User: The target is the type I-E CRISPR-associated protein Cse2/CasB from Pseudomonadota.

Target sequence: MSQQKKPDFMRLYQQYTELKPGLKAELRRLAEPDDLANVPAFYHLLNGHAGDRKMKRLIFCLPTIKNHVEGITLGQALAKAGVSEKRLFLVIRSEFPNDIIQLRRLLKMAEPNLDWPQLAQSLYWWGQSNKQSILEDYFFYQNSKSDN

Starting minibinder: MKKALVDVFIQDENGKEIFKAYLDAPEDKQAKALEKAGGSGDENLIAMFAEKMKDGKYEVRFFVRKPGEKKVKFMKKILTEEELKKVVEELASQ

Co-folded model of the target and the binder:
Amino acid sequence: MSQQKKPDFMRLYQQYTELKPGLKAELRRLAEPDDLANVPAFYHLLNGHAGDRKMKRLIFCLPTIKNHVEGITLGQALAKAGVSEKRLFLVIRSEFPNDIIQLRRLLKMAEPNLDWPQLAQSLYWWGQSNKQSILEDYFFYQNSKSDN
Amino acid sequence: MKKALVDVFIQDENGKEIFKAYLDAPEDKQAKALEKAGGSGDENLIAMFAEKMKDGKYEVRFFVRKPGEKKVKFMKKILTEEELKKVVEELASQ
């Protein structure tokens, strides 16, 4: 596990919401994480952190979150939005940058309310365990819908 | 016999990838693999995620579904390295 100091995820969320509309638009229209290197708003959001892959995953996905709602996990939000199992497994099976590109596409479609700090934590230390947890939460919610 | 992709992810205790595969396995091979892990022989295996523990055993989470049902459940098992190898070998056999 990395011992790097992690970003203040709620501060980042607040900074994003306070950006001028034009800067938000630049962030929302990017196609892949590495495009952030050419966007001035990215550097404003770094807050002393390096513009590395971890920060790119965070900031690439950040504009797709409708509202921060404590306790709603990514997997739950995707299931609630009707994201198909097939599309979710595309994220699970992909590697960087494609897994994050595909995740962002799902997030853009869903525009979810979700717990941003939890998602940000997962994106900052992105890996197999996060993908497993997404699947667990996704199917848990799907199963509860079937019970109704 | 119907085949389906079974996603296999195995990592070490530090979260580093040891093995990753998408194995196109017949349903009877999926069932046999689950039996080797101590599971039911009447389910399909969708995915498995294994993490090596400090004692050298693996904590393995299986995502499974009974044929004809929509619900996907998961189960957690502790397997030795040899037991995990046998599960993967069963899935990979043709």
């Amino acid at each position: 596990m990395s011992q790097q100091k992690k970003p203040d995820f709620m501060r980042l969320y607040q900074q994003y919401t306070e950006l001028k509309p034009g800067l938000k638009a630049e962030l929302r229209r990017l196609a892949e994480p590495d495009d952030l290197a050419n966007v001035p708003a990215f550097y404003h959001l770094l807050n002393g952190h390096a513009g590395d892959r971890k920060m790119k995953r965070l900031i690439f996905c950040l504009p797709t979150i409708k509202n921060h709602v404590e306790g709603i996990t990514l997997g739950q939000a995707l299931a609630k939005a009707g994201v198909s199992e097939k599309r979710l497994f595309l994220v699970i099976r992909s590697e960087f940058p494609n897994d994050i590109i595909q995740l962002r596409r799902l997030l853009k479609m869903a525009e979810p309310n979700l717990d941003w700090p939890q998602l940000a934590q997962s994106l900052y230390w992105w890996g197999q365990s996060n993908k497993q947890s997404i699947l667990e939460d996704y199917f848990f919610y799907q199963n509860s819908k079937s019970d109704n | 016999m119907k085949k389906a992709l079974v996603d296999v992810f195995i990592q070490d205790e530090n979260g580093k990838e040891i093995f990753k595969a998408y194995l196109d396995a017949p349903e009877d091979k999926q069932a046999k693999a689950l039996e080797k892990a101590g599971g039911s022989g009447d389910e399909n295996l969708i995915a498995m995620f294994a993490e090596k523990m400090k004692d050298g055993k693996y904590e393995v989470r299986f995502f499974v579904r009974k044929p004809g049902e929509k619900k996907v459940k998961f189960m957690k098992k502790i397997l030795t390295e040899e037991e995990l190898k046998k599960v993967v070998e069963e899935l990979a056999s043709q």

Expert: Every structure and binding outcome here comes from computation rather than experiment.

User: The first candidate is L5D+F49H. In the binder's strands, Leu5 rests against target Arg93, and Phe49 against target Gln128, Gln132 and Leu135. What happens?

Expert: Computed binding goes down sharply. Asp5 forms a salt bridge with Arg93, but His49 keeps only Gln132, and binder Gln11 and Ala50 lose contacts with Gln128. Shrinking that nonpolar footprint may be the cost, though the two mutations aren't separated.

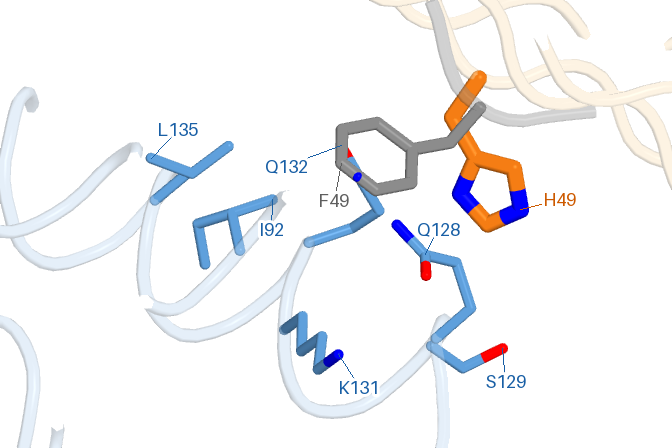
F49H beside target Gln128, Gln132 and Leu135, with the old side chain gray, the new one orange and target residues blue. The close-ups each come from a single predicted structure, whose polar contacts are dashed; some don't hold up in repeat predictions, and the text doesn't count them.

User: What about E51S+F74I? Binder Glu51 grazes target Ser129, and Phe74, on strand 5, lies against target Glu136.

Expert: The pair is predicted to improve binding and becomes the running best. Ser51 brushes target Gln128, while Ile74 still meets Glu136. These contacts don't explain the gain or show which mutation supplies it.

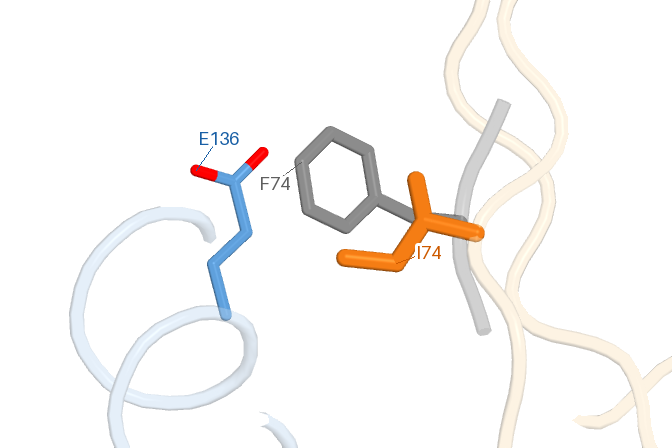
F74I next to target Glu136.

User: And I46S+R65P? Binder Ile46, on strand 3, touches target Phe89, while Arg65, on strand 4, forms a salt bridge with target Glu85.

Expert: This is expected to be a far weaker binder. No reliable bound arrangement emerges, so the new contacts are unknown. Proline removes a charge and may distort the strand, while serine offers Phe89 little surface.

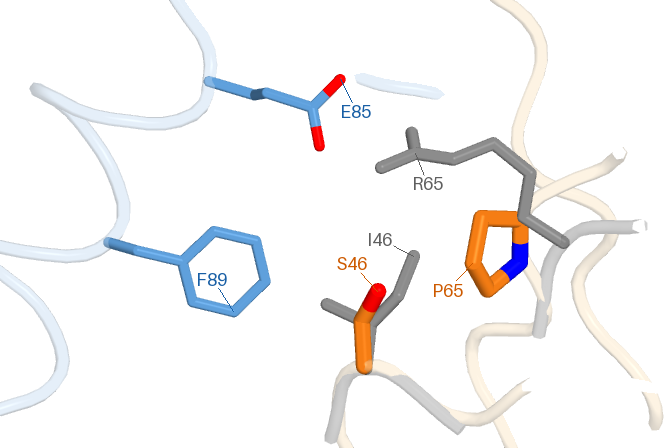
I46S+R65P with target Glu85 and Phe89.

User: How does Q11F+K20R fare? Binder Gln11, on strand 1, touches target Gln128 and hydrogen-bonds to Ser129; binder Lys20 pairs with target Glu95.

Expert: It is predicted to diminish binding greatly. Arg20 keeps the salt bridge and adds a hydrogen bond to target Arg93's backbone. Phe11 still touches Gln128 but loses the Ser129 bond, and binder Phe49 and Ala50 lose their Gln128 contacts. The bulky ring seems the likelier cause, though neither mutation is isolated.

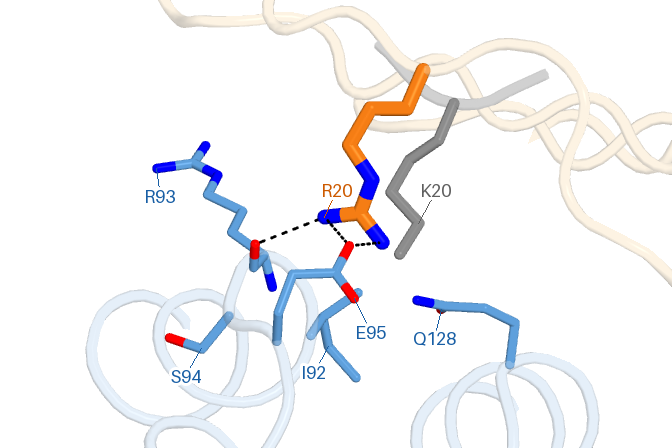
K20R near target Arg93, Ser94 and Glu95.

User: What does R65N do alone, replacing the binder arginine paired with target Glu85?

Expert: Computed binding drops steeply. Asn65 makes no lasting contact with the target, probably because a short, neutral amide supplies neither arginine's reach nor its charge.

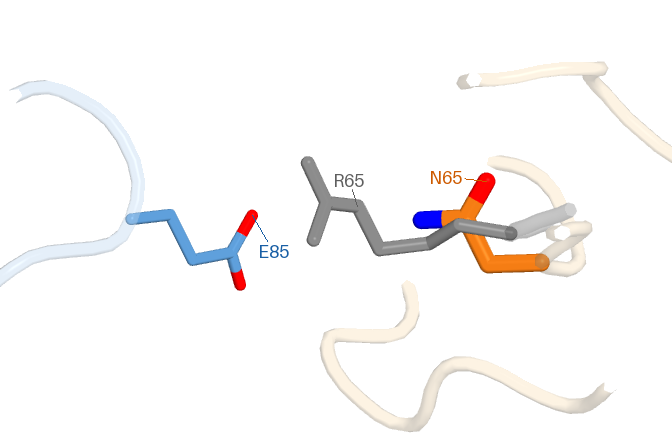
R65N with target Glu85.

User: How about I74L, where the binder's isoleucine leans on target Glu136?

Expert: Computed binding is essentially unchanged, so Ile74 stays. Leucine meets the same residue, suggesting that either branching pattern can cover the glutamate's nonpolar stem.

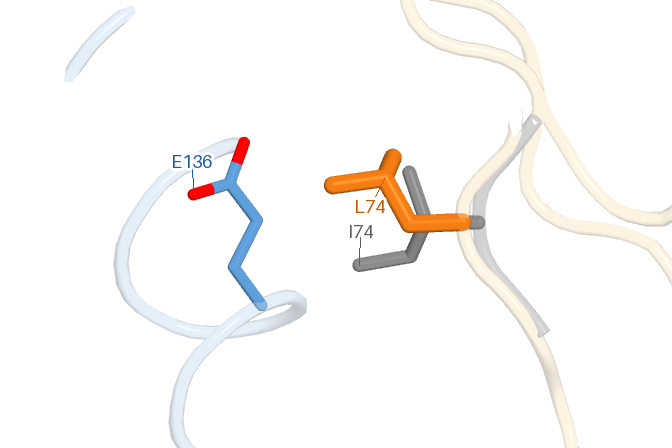
I74L beside target Glu136.

User: I46H changes the binder isoleucine lying against target Phe89. What follows?

Expert: The candidate is expected to bind about as well, and the running best keeps Ile46. His46 only skims Phe89, but binder Tyr22 gains a hydrogen bond to target Glu95, and binder Glu17 no longer sits near that like charge. These shifts may offset the looser packing.

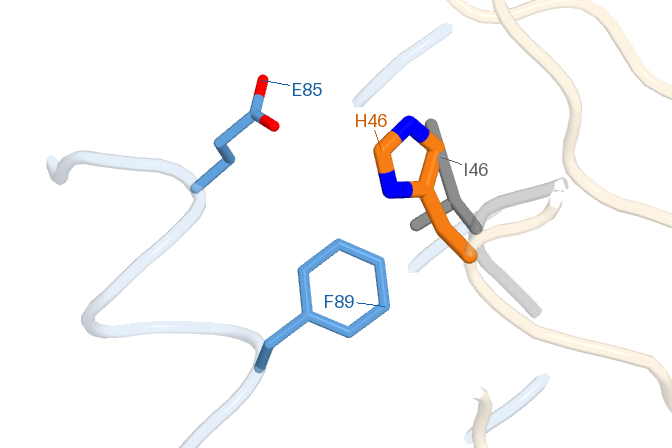
I46H with target Glu85 and Phe89.

User: What of V72L? Val72, in a binder loop, touches target Phe139, and its backbone hydrogen-bonds to target Asn143.

Expert: This mutation is predicted to impair binding severely. Leu72 retains both interactions, but binder Phe63 loses contact with Phe139. The longer side chain may crowd this shared patch, outweighing any relief as binder Glu17 parts from target Glu95.

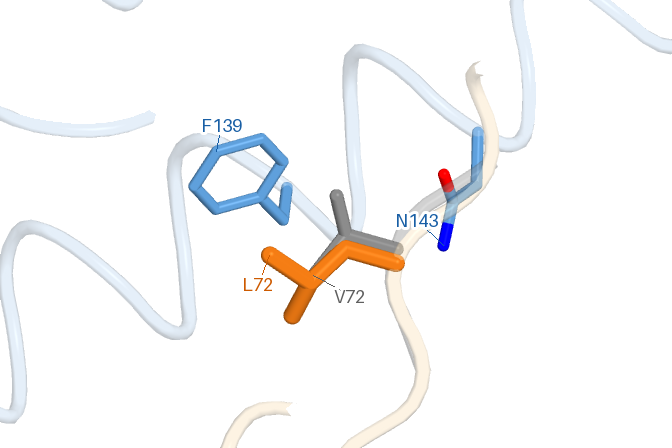
V72L beside target Phe139 and Asn143.

User: And F63W? Binder Phe63, on strand 4, nestles against target Leu135, Glu136 and Phe139.

Expert: A much weaker binder is expected. Trp63 touches the same residues, yet two hydrogen bonds disappear: binder Gln11 to target Ser129, and binder Ala50's backbone to target Gln128. The larger ring may shift how the sheet sits on the target helix.

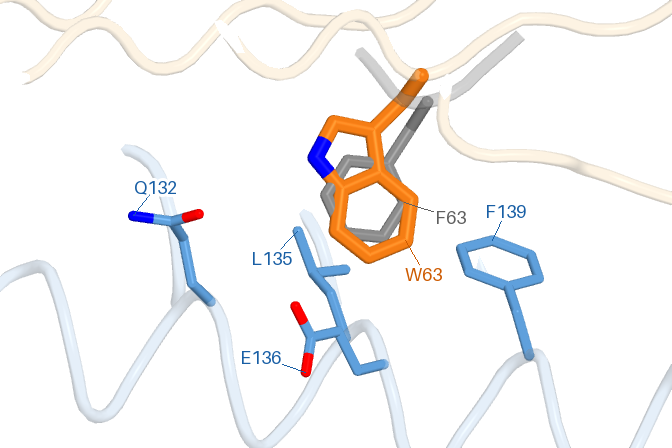
F63W among target Gln132, Leu135, Glu136 and Phe139.

User: In the running best, Phe49 on strand 3 contacts target Gln128, Lys131, Gln132 and Leu135. What does F49E do?

Expert: Computed binding goes down a long way. Glu49 keeps only Gln132 of those and lies near target Glu136, another negative charge. Binder Phe9 loses target Ile92, and binder Gln11 loses both its partners. Lost aromatic packing and repulsion probably combine.

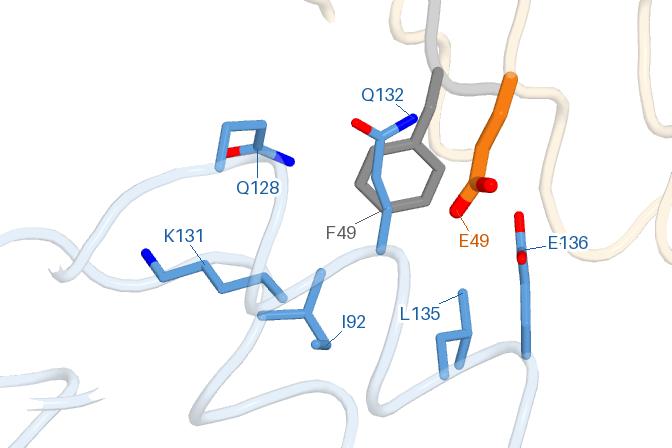
F49E with target Gln128, Lys131, Gln132, Leu135 and Glu136.

User: What about Q11E, at the binder glutamine that touches target Gln128 and bonds to Ser129?

Expert: It is predicted to diminish binding. Glu11 stays against Gln128, but the Ser129 hydrogen bond goes, as does binder Ala50's backbone bond to Gln128. Glutamate has a similar shape but is charged and cannot donate a hydrogen bond, which may matter here.

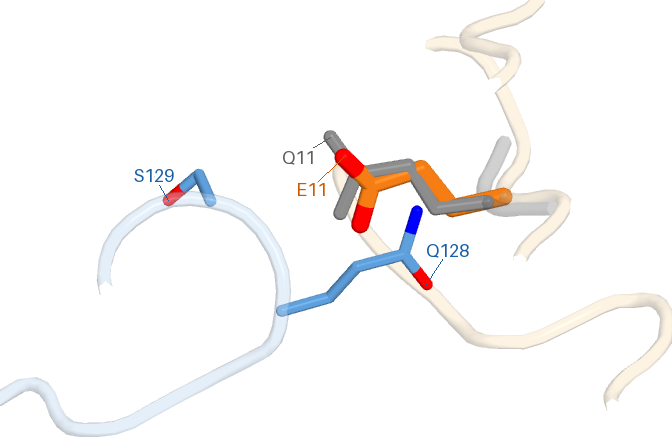
Q11E near target Gln128 and Ser129.

User: L5M replaces the binder leucine resting on target Arg93. How does it compare?

Expert: Computed binding holds about level, and Leu5 remains. Met5 makes only glancing contact with Arg93, so close packing there seems to contribute little.

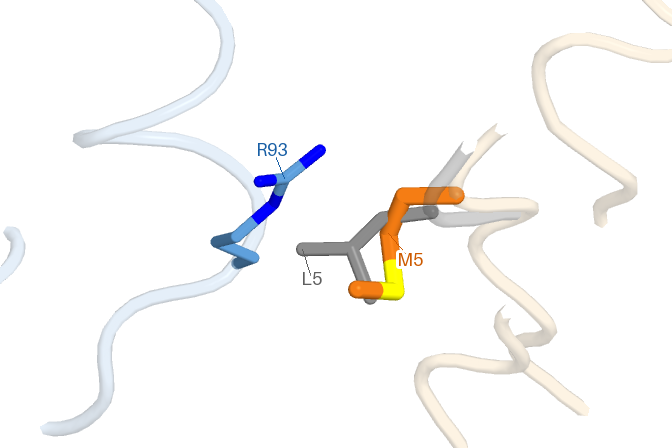
L5M beside target Arg93.

User: And Q11L, again replacing the binder's partner for target Gln128 and Ser129?

Expert: This is expected to be a weaker binder. Leu11 touches both, but its side chain cannot hydrogen-bond, and binder Phe49 and Ala50 lose their hold on Gln128. Together with the phenylalanine and glutamate variants, this suggests that the amide helps organize neighboring contacts.

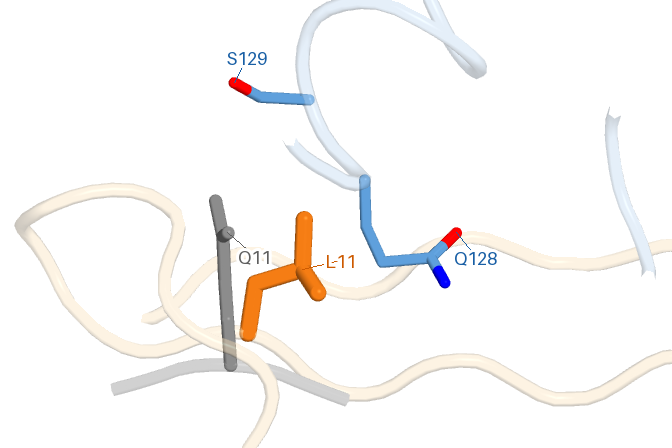
Q11L with target Gln128 and Ser129.

User: What happens with I46L, where the binder's isoleucine meets target Phe89?

Expert: The mutation is predicted to boost binding and joins E51S+F74I in the running best. Leu46 still lies against Phe89, and its shape may fit the ring better. Binder Glu17 also moves clear of target Glu95, but that happens in candidates with no gain too.

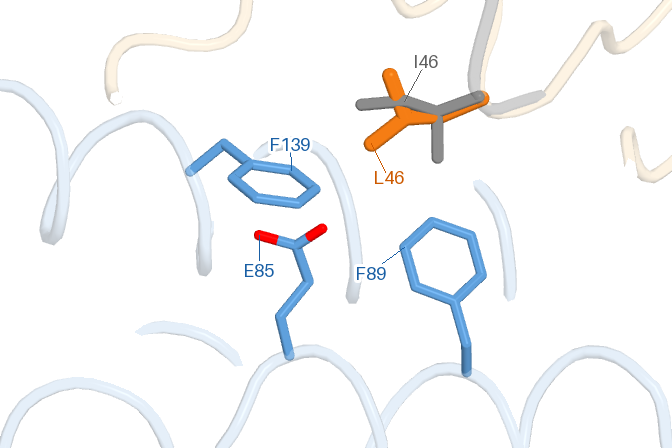
I46L with target Glu85, Phe89 and Phe139.

User: How about F9M+F49N? Binder Phe9, on strand 1, touches target Ile92 and Gln128, while Phe49 spans the target helix from Gln128 to Leu135.

Expert: Together they are predicted to impair binding heavily. Met9 merely brushes Gln128, and Asn49 touches and hydrogen-bonds to target Gln132 alone. Binder Ala47 reaches target Phe89, but binder Gln11 and Ala50 lose their hydrogen bonds. Removing both rings probably sacrifices too much packing, though each one's share is unclear.

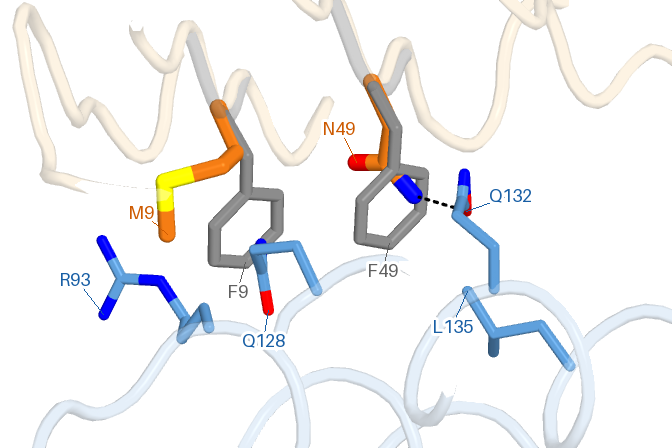
F9M+F49N near target Arg93, Gln128, Gln132 and Leu135, with the old binder laid onto the new pose.

User: What about K20N? Binder Lys20, on strand 2, lies against target Glu95 and forms a salt bridge with it.

Expert: Computed binding hardly moves, so Lys20 is kept. Asn20 scarcely reaches Glu95, and binder Tyr22 loses its hydrogen bond to target Arg93. New contacts may compensate: the backbones of binder Ile10 and Gln11 bond to target Gln128, and binder Phe9 meets target Lys131.

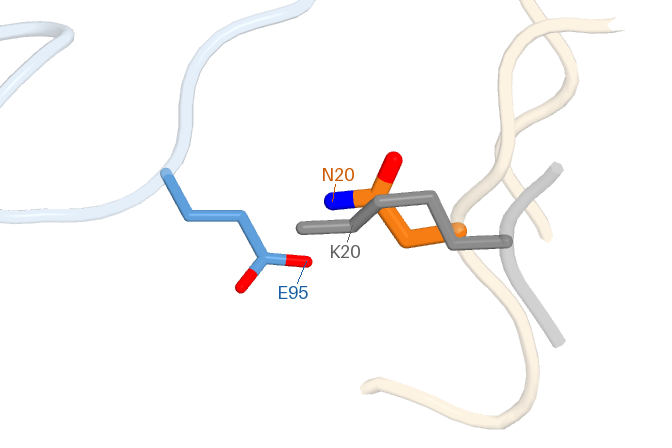
K20N next to target Glu95.

User: And Y22T? Binder Tyr22, also on strand 2, leans on target Arg93 and hydrogen-bonds to its backbone.

Expert: Computed binding goes up, making this the running best. Thr22 only grazes Arg93, so the contacts don't explain the gain. Threonine's general preference for strands is one possible reason.

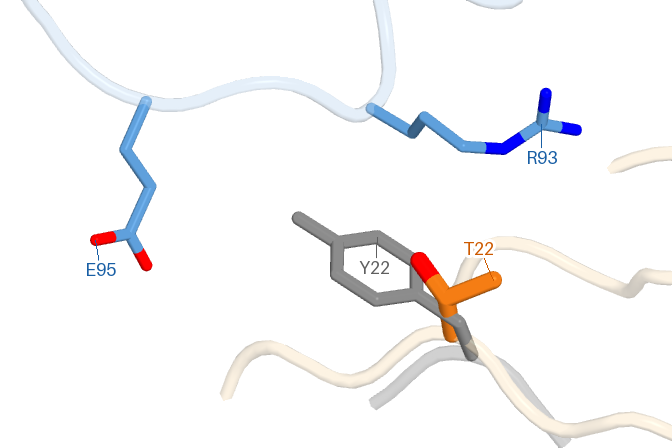
Y22T with target Arg93 and Glu95.

User: Which design comes out best overall?

Expert: The one carrying Y22T+I46L+E51S+F74I. It is expected to be a far stronger binder than the start, and its interface is confidently modelled.

Final sequence: MKKALVDVFIQDENGKEIFKATLDAPEDKQAKALEKAGGSGDENLLAMFASKMKDGKYEVRFFVRKPGEKKVKIMKKILTEEELKKVVEELASQ

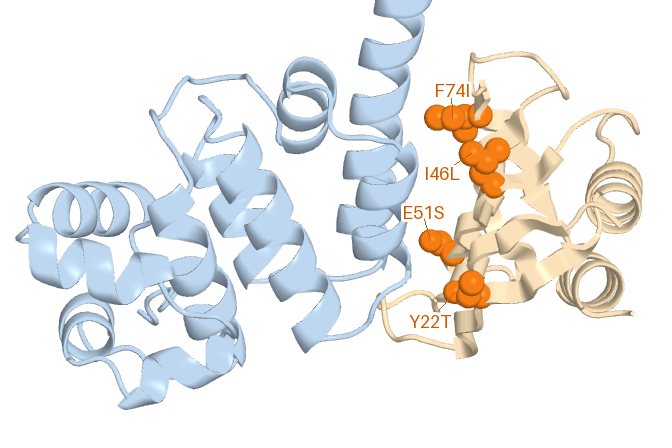
The whole final complex, with the target pale blue, the binder pale orange and side chains that differ from the start as orange spheres.

User: What does this target want from a binder?

Expert: The predictions favor closely fitted nonpolar side chains against the target's helices: binder Phe49 across target Gln128, Lys131, Gln132 and Leu135, binder Phe63 and Val72 sharing target Phe139, and binder Leu46 on target Phe89. Binder Phe9 covers target Ile92, though it is never changed alone, and isoleucine or leucine serves at binder position 74.

Among polar contacts, they favor binder Arg65 paired with target Glu85, and a neutral amide at binder position 11 bonding to target Ser129, alongside binder Ala50's backbone bond to target Gln128. Binder positions 5 and 20 appear more tolerant, and threonine is preferred to tyrosine at 22.

They argue against enlarging binder residues 63 or 72, putting polar or charged side chains at 49, replacing Gln11, and giving up the long, positive side chain at 65.